Variants of a nanobody designed against transcription factor E

The starting design is a nanobody that rests its three CDR loops and part of its framework against helices and strands of transcription factor E from Cenarchaeum symbiosum. All structures and shifts in binding described here are computed, not measured.

Target sequence: MIDKYEDPFIRIAVMIGGDEYLKVARSLLKAEDATDEEIASSTGLRINMVRKVLYDLFGKSLISGVRVKDERKGWFVYRWRSRREEVESFIENQKKKIMGRLQQRLDYENSSEFYHCGNDDCQRITFEGALEEMFKCPSCGKVLNLKKNDKAKKAFGKKIDEIKKDLQQTF

Starting nanobody: QLQLVESGGGLVQAGGSMRLSCAASGSIEYYPFGWHRQAPGKQRELVAAIGDLDPTYDDSVKGRFTISRDNTKNTVYLQMNSLKVEDTAVYYCARDDFEDGKSILYWGQGTQVTVSS

Modelled complex:
Amino acid sequence: MIDKYEDPFIRIAVMIGGDEYLKVARSLLKAEDATDEEIASSTGLRINMVRKVLYDLFGKSLISGVRVKDERKGWFVYRWRSRREEVESFIENQKKKIMGRLQQRLDYENSSEFYHCGNDDCQRITFEGALEEMFKCPSCGKVLNLKKNDKAKKAFGKKIDEIKKDLQQTF
Amino acid sequence: QLQLVESGGGLVQAGGSMRLSCAASGSIEYYPFGWHRQAPGKQRELVAAIGDLDPTYDDSVKGRFTISRDNTKNTVYLQMNSLKVEDTAVYYCARDDFEDGKSILYWGQGTQVTVSS
């Protein structure tokens, strides 16, 4: 698991392909830009693995390249750079969306105590709804009992806090 | 040991077409390739190069030559159209490798292309 203080570019690279992606991503962030050969030298990875990672990251728009003429080879090579600012913004927006959905779920779970008959085909009912039905399920007629949601609320809250923490690292 | 074998050369009339093939003994995926040519008494020159991204061409062949690759056949191609007498040369395939911290080009043995007027 990558450290929570690691650059978002590195974290997404690890999520895509693990250790080899981690090494390439860190090498890219150490310099403004780099060629595949410079990265291979820095990481100790085989050149075809480095190229595989770079082309995959490029295809996902996570890096960009500027073509420069290699005087020795006589053709163009790419100097690769991370799209760190674009990646950070994209990840930030996705985290904000996920956090918003989790907050909506948490707000709903906090809005009432919920009751359930134990029948999987039946829905949970709010306290007010259960009271109106005299604690009998309107679908099946069974007794409605309090359905504790403390574990769900705690899980949602914990994930929201993790996302807030990650967003602070990006800023 | 990597081996590159060019084929498809021969004699062709000016204005004609020809396709060269470069068959590799191993995988070509994630390796850039170049087609080079050497006319008599001249230096070897890059004609076209291809990686997994954009191909590049020498100005003298743009619009006439097309480089391509088929990773499943481990083969790189050079389609040559509208051939000119000036295209007469030995054509070489090269793979761009990097081993033990060194940039290395592996070369084929070449195939002769002769364009007659």

Numbering runs sequentially along each chain, without an antibody scheme. CDR1 lies on the target helix carrying Asn48 and Arg51, CDR2 reaches target Tyr55, Tyr78 and Trp80, and CDR3 stretches from target Glu37 to Lys73. The binder's His36, Leu46, Ala49 and Leu105 gather around target Trp75. Each round alters the parent, meaning the best design so far.

Round 1 makes Tyr30Gln in CDR1, which is predicted to bind far worse. The tyrosine lies against target Asn48, Arg51, Lys52 and Tyr55, whereas the glutamine variant cannot be placed reliably. Glutamine probably lacks the broad, flat surface needed to cover this helix face. Tyr30 stays.

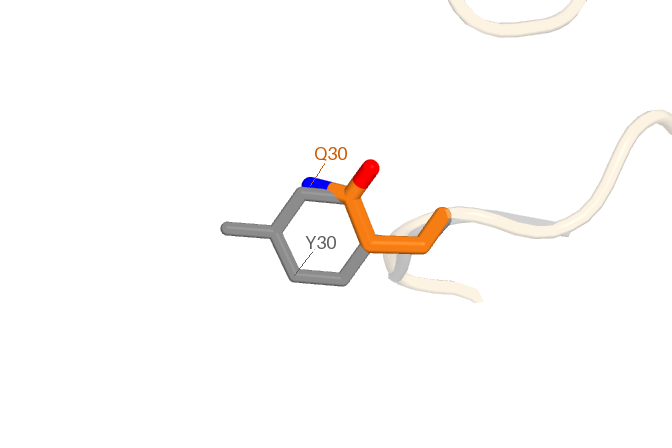
Tyr30Gln, with the parent overlaid on the new pose, the old side chain gray and the new one orange; target residues, blue in close-ups, are too distant to appear. Here and below, any dashes link polar atoms that lie close in one sampled model; some don't hold up in repeat predictions, and the text doesn't count them.

Round 2 tries Asp96Leu in CDR3, and by the model binding is far less likely. The aspartate forms salt bridges with target Arg51 and Lys73, despite the like charge of nearby Glu37. With leucine, no dependable binding arrangement emerges, suggesting that this basic patch needs a charged partner. The parent stands.

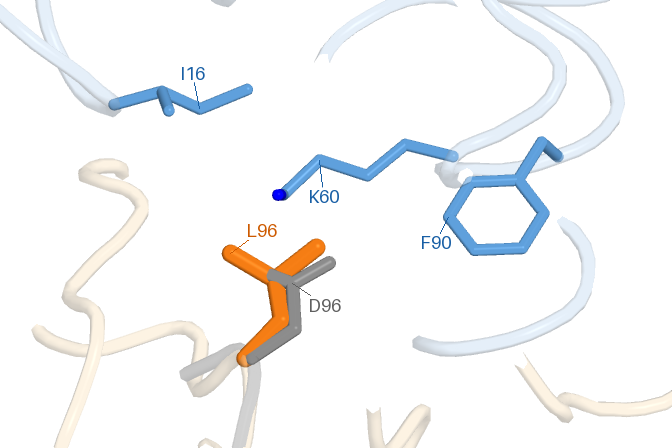
Asp96Leu, with the parent overlaid on the new pose and target Ile16, Lys60 and Phe90 drawn.

In round 3, Asp54Thr in CDR2 is predicted to bind far worse. The aspartate only grazes target Tyr78, yet its replacement leaves the nanobody's placement uncertain. So slight a contact does not explain the loss, and the change is dropped.

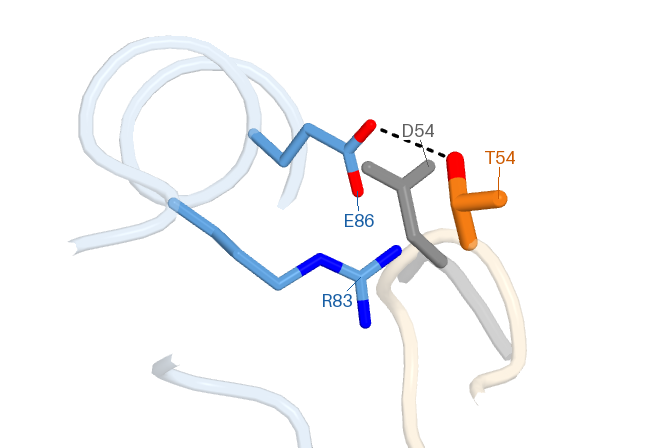
Asp54Thr, with the parent overlaid on the new pose and target Arg83 and Glu86 drawn.

Round 4 introduces Phe98Met in CDR3, which probably binds worse, according to the model. Methionine keeps the ring's contacts with target Ala40 and Ile47 but loses Glu37. A flexible chain may cover this patch less well, although binder Tyr31 gains contacts with target Arg46 and Ile47. The parent is retained.

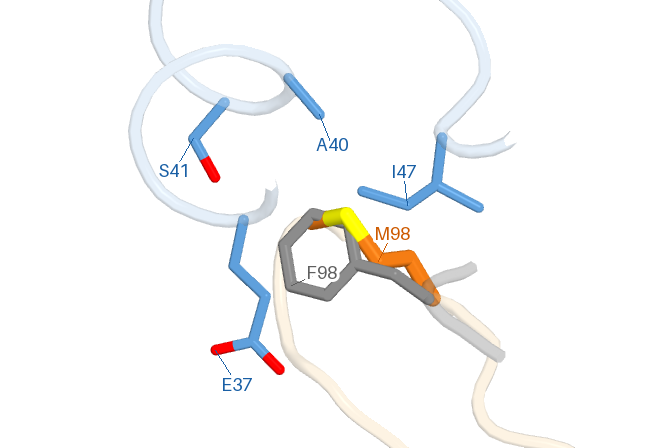
Phe98Met beside target Glu37, Ala40, Ser41 and Ile47.

Round 5 combines Pro32Asp/Asp97Glu/Phe98Val and is predicted to bind far better. In CDR1, Asp32 adds a salt bridge to target Arg51, which proline merely touched, and meets Trp75, though it sits near the target's acidic Asp36. In CDR3, the longer Glu97 pairs with target Arg46, where aspartate only skimmed Glu37. Val98 keeps target Glu37 and Ala40 and trades Ile47 for Ser41, while binder Tyr31 picks up Ile47 and Arg46. Better charge pairing and a more compact fit are plausible causes, but their shares cannot be separated. All three changes enter the parent.

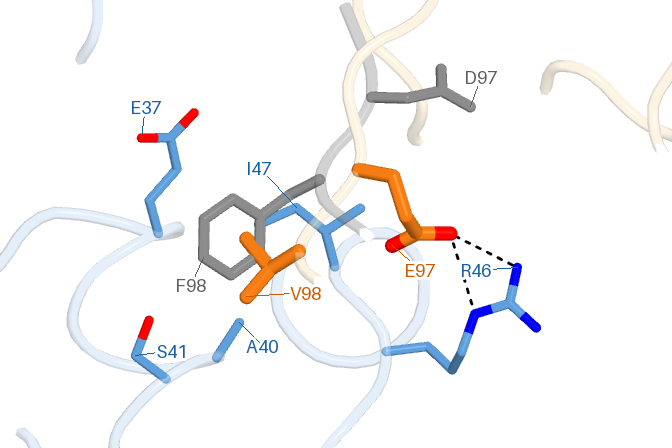
Phe98Val and Asp97Glu with target Glu37, Ala40, Ser41, Arg46 and Ile47.

Round 6, Thr56Asp in CDR2, leaves predicted binding about the same. Threonine's contact with target Trp75 gives way to a salt bridge with Arg67 and a hydrogen bond to the Phe76 backbone. Binder Glu97 meanwhile loses target Arg46, perhaps offsetting the gain. The change is not kept.

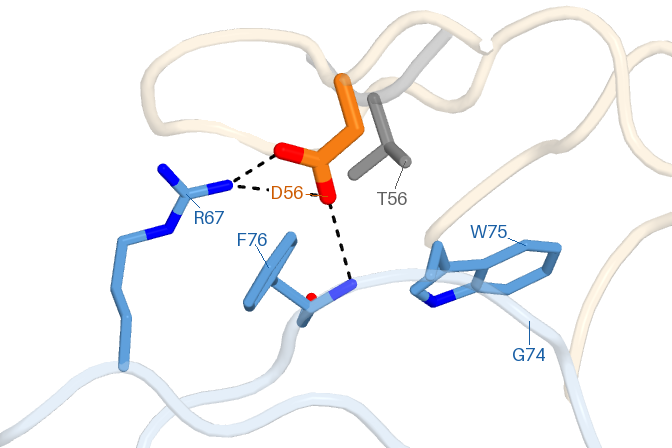
Thr56Asp with target Arg67, Gly74, Trp75 and Phe76.

With Arg95Ser in CDR3, the round 7 variant is predicted to bind worse. Serine removes a positive charge near target Arg46 but makes no lasting contact itself. Binder Tyr31, Thr56 and Ser103 each lose an interaction, so the arginine may help organize the loops. It remains in place.

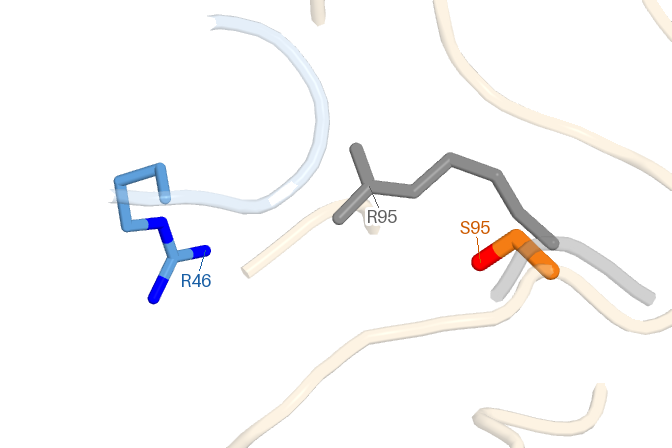
Arg95Ser near target Arg46.

Round 8 brings Ser103Pro to CDR3, and the model finds it slightly more likely to bind. Serine's hydrogen bonds to target Glu37 and Arg72 are replaced by proline resting against Glu37. Target Arg46 loses both its bridge to binder Glu97 and its like-charge encounter with Arg95. Proline may compensate for the lost bonds by stiffening the loop. This variant becomes the parent.

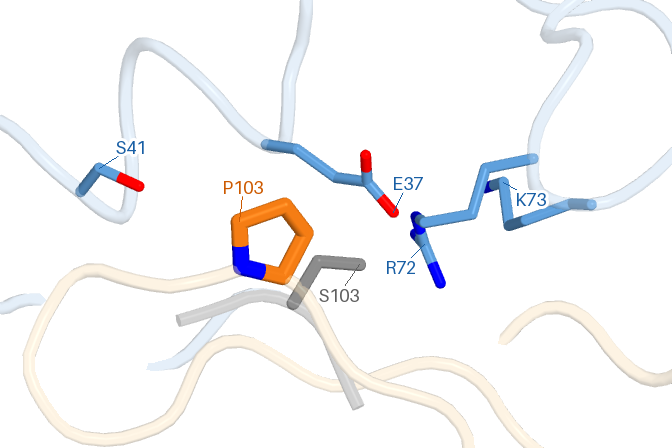
Ser103Pro with target Glu37, Ser41, Arg72 and Lys73.

Round 9 combines Glu29Asp/Val98Phe/Leu105Phe and is predicted to bind far worse. Either acid at binder position 29 only brushes target Asn48. In CDR3, Phe98 adds target Ile47 and Phe105 adds Trp75, but binder Tyr31 and Asp32 lose those same partners, and Gly101 loses its backbone hydrogen bond to target Ser41. The rings may be displacing CDR1. None of these changes is carried forward.

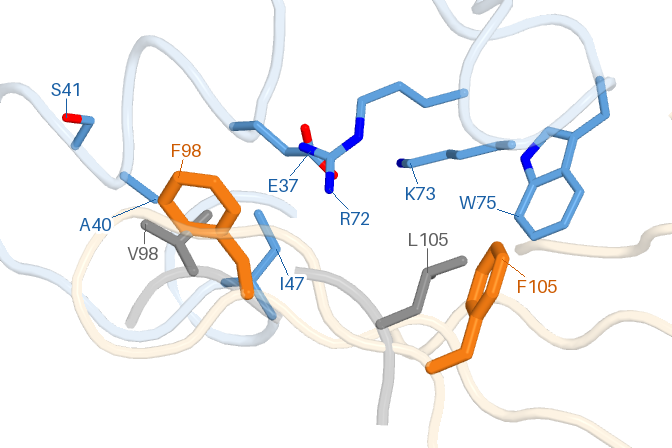
Val98Phe and Leu105Phe with target Glu37, Ala40, Ser41, Ile47, Arg72, Lys73 and Trp75.

In round 10, Asp54Glu is predicted to bind about as well as the parent. Both acids sit at the fringe of target Arg67, and other contacts shift modestly. Set beside the threonine result on an earlier parent, this hints that charge matters more than length here. Asp54 stays.

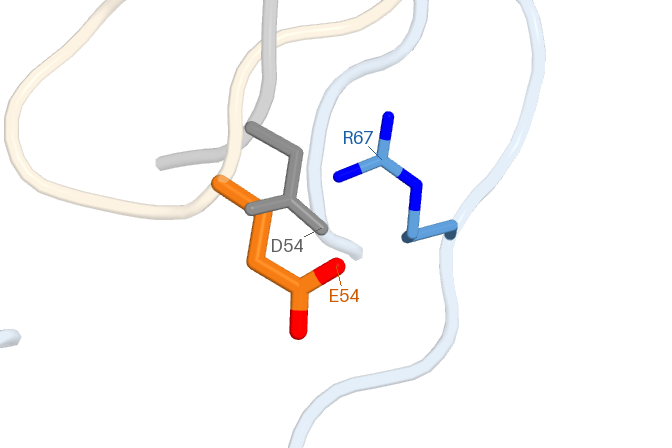
Asp54Glu near target Arg67.

Round 11 tests Val98Phe/Pro103Ser/Ile104Tyr, all in CDR3, and the model makes binding far less likely. Phe98 exchanges target Ser41 for Ile47, Ser103 hydrogen-bonds to target Arg72 instead of touching Glu37, and Tyr104 loses isoleucine's faint contact with Arg72. Binder Tyr31 and Asp32 again lose packing. The shared pattern with round 9 casts suspicion on Phe98 without isolating it. The parent is unchanged.

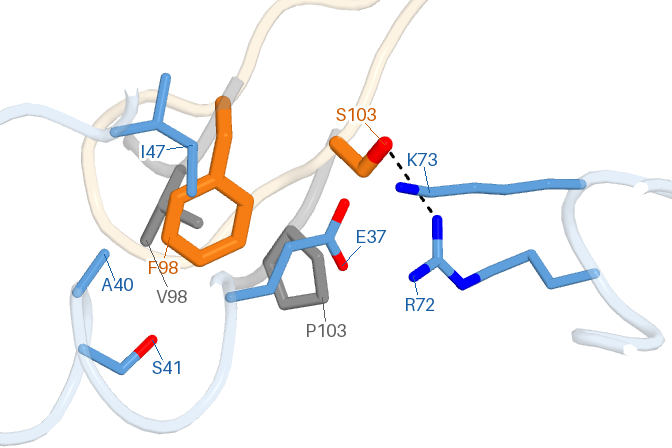
Val98Phe and Pro103Ser with target Glu37, Ala40, Ser41, Ile47, Arg72 and Lys73.

Round 12 takes Glu29Asp alone, with essentially no effect on predicted binding. This CDR1 residue remains at the margin of target Asn48, and the change is set aside. The loss in round 9 therefore probably comes from one or both phenylalanines.

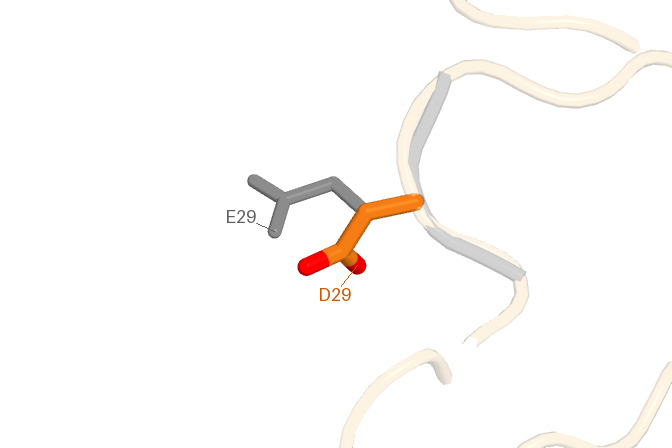
Glu29Asp, with no target residue near enough to draw.

Round 13 places Ala49Ile in CDR2, and the variant is predicted to bind worse. Both side chains touch target Trp75, but with isoleucine the binder's Asp32 loses Trp75, its Leu46 loses Gly74, and its Asp96 loses the salt bridge to Lys73. The added bulk seems to nudge this stretch of the target away. Ala49 is retained.

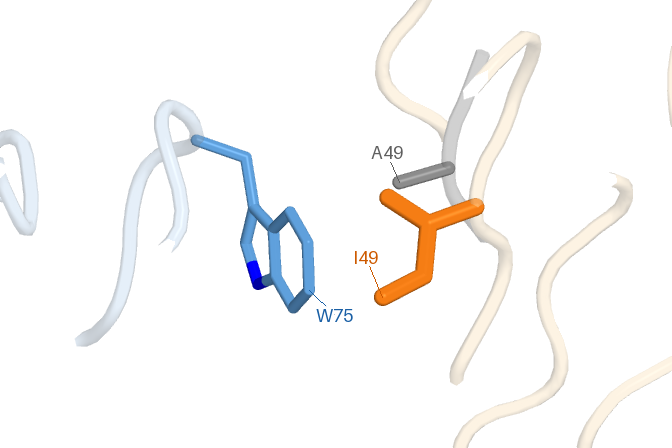
Ala49Ile against target Trp75.

In round 14, Pro55Tyr in CDR2 is predicted to bind better. Neither residue does more than graze target Arg67, but neighboring Asp54 now forms a salt bridge with that arginine, and binder Leu53 reaches target Trp80. The benefit appears indirect, possibly because removing proline lets the loop settle differently. The change joins the parent.

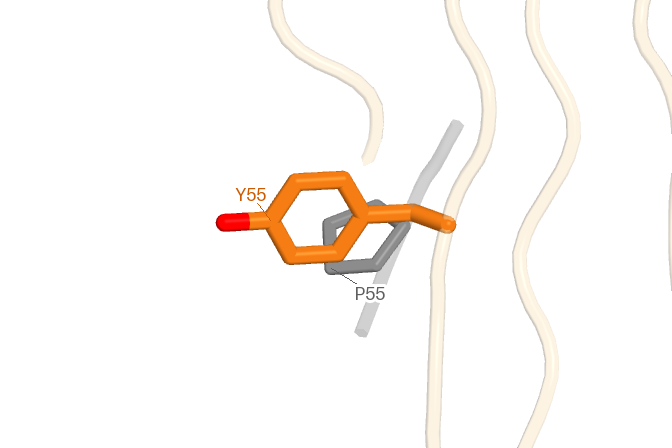
Pro55Tyr, with no target residue near enough to draw.

Round 15 applies Asp54Arg/Asp96Glu/Glu97Trp, which is far less likely to bind, by the model. Arg54 gives up the bridge to target Arg67 and, while gaining Phe76, approaches the positive Arg51 and Lys73. Glu96 keeps both salt bridges but lies near target Asp36 as well as Glu37, and Trp97 loses the pairing with target Arg46. Poorer charge matching is a likely cause, though no single change can be blamed. The parent stands.

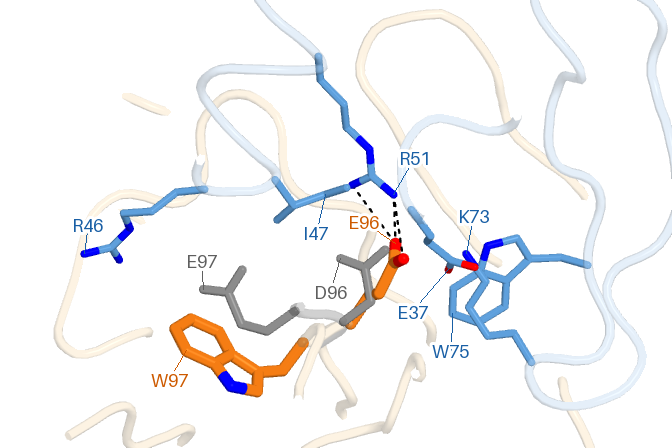
Asp96Glu and Glu97Trp with target Glu37, Arg46, Ile47, Arg51, Lys73 and Trp75.

The best design overall is that of round 14. It carries Pro32Asp/Pro55Tyr/Asp97Glu/Phe98Val/Ser103Pro, has a confidently modelled interface, and is predicted to bind far better than the start.

Final nanobody: QLQLVESGGGLVQAGGSMRLSCAASGSIEYYDFGWHRQAPGKQRELVAAIGDLDYTYDDSVKGRFTISRDNTKNTVYLQMNSLKVEDTAVYYCARDEVEDGKPILYWGQGTQVTVSS

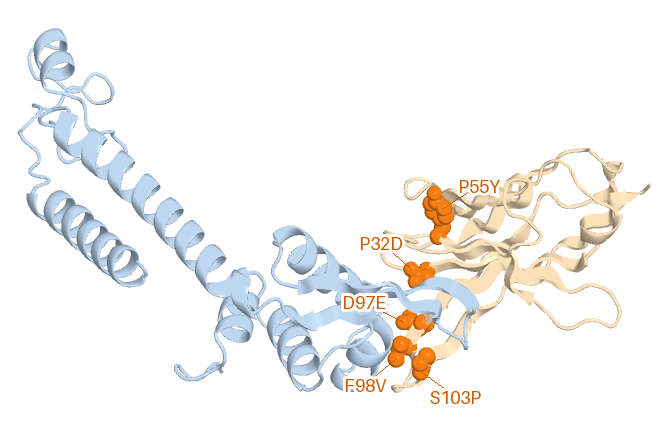
The final complex, with the target pale blue, the binder pale orange and side chains that differ from the start as orange spheres.

For this target, the predictions favor acidic side chains facing its basic residues: binder Asp32 and Asp96 at target Arg51, Asp96 also at Lys73, and an acid at binder position 54 near Arg67. Binder Glu97 can pair with target Arg46, although that bridge comes and goes without tracking the outcomes. They also favor aromatic cover of the target's Ile47 to Tyr55 helix by binder Tyr30 and Tyr31, with Leu53, never varied, against the aromatic patch beside it.

Elsewhere in the binder, the model prefers a small residue at 49 facing target Trp75, tyrosine over proline at 55, proline slightly over serine at 103, and, on the evidence of combined changes only, compact valine at 98. It disfavors removing the ring at 30, the acids at 54 and 96 or the arginine at 95, and adding bulk near target Ile47 or Trp75 at the expense of CDR1's contacts.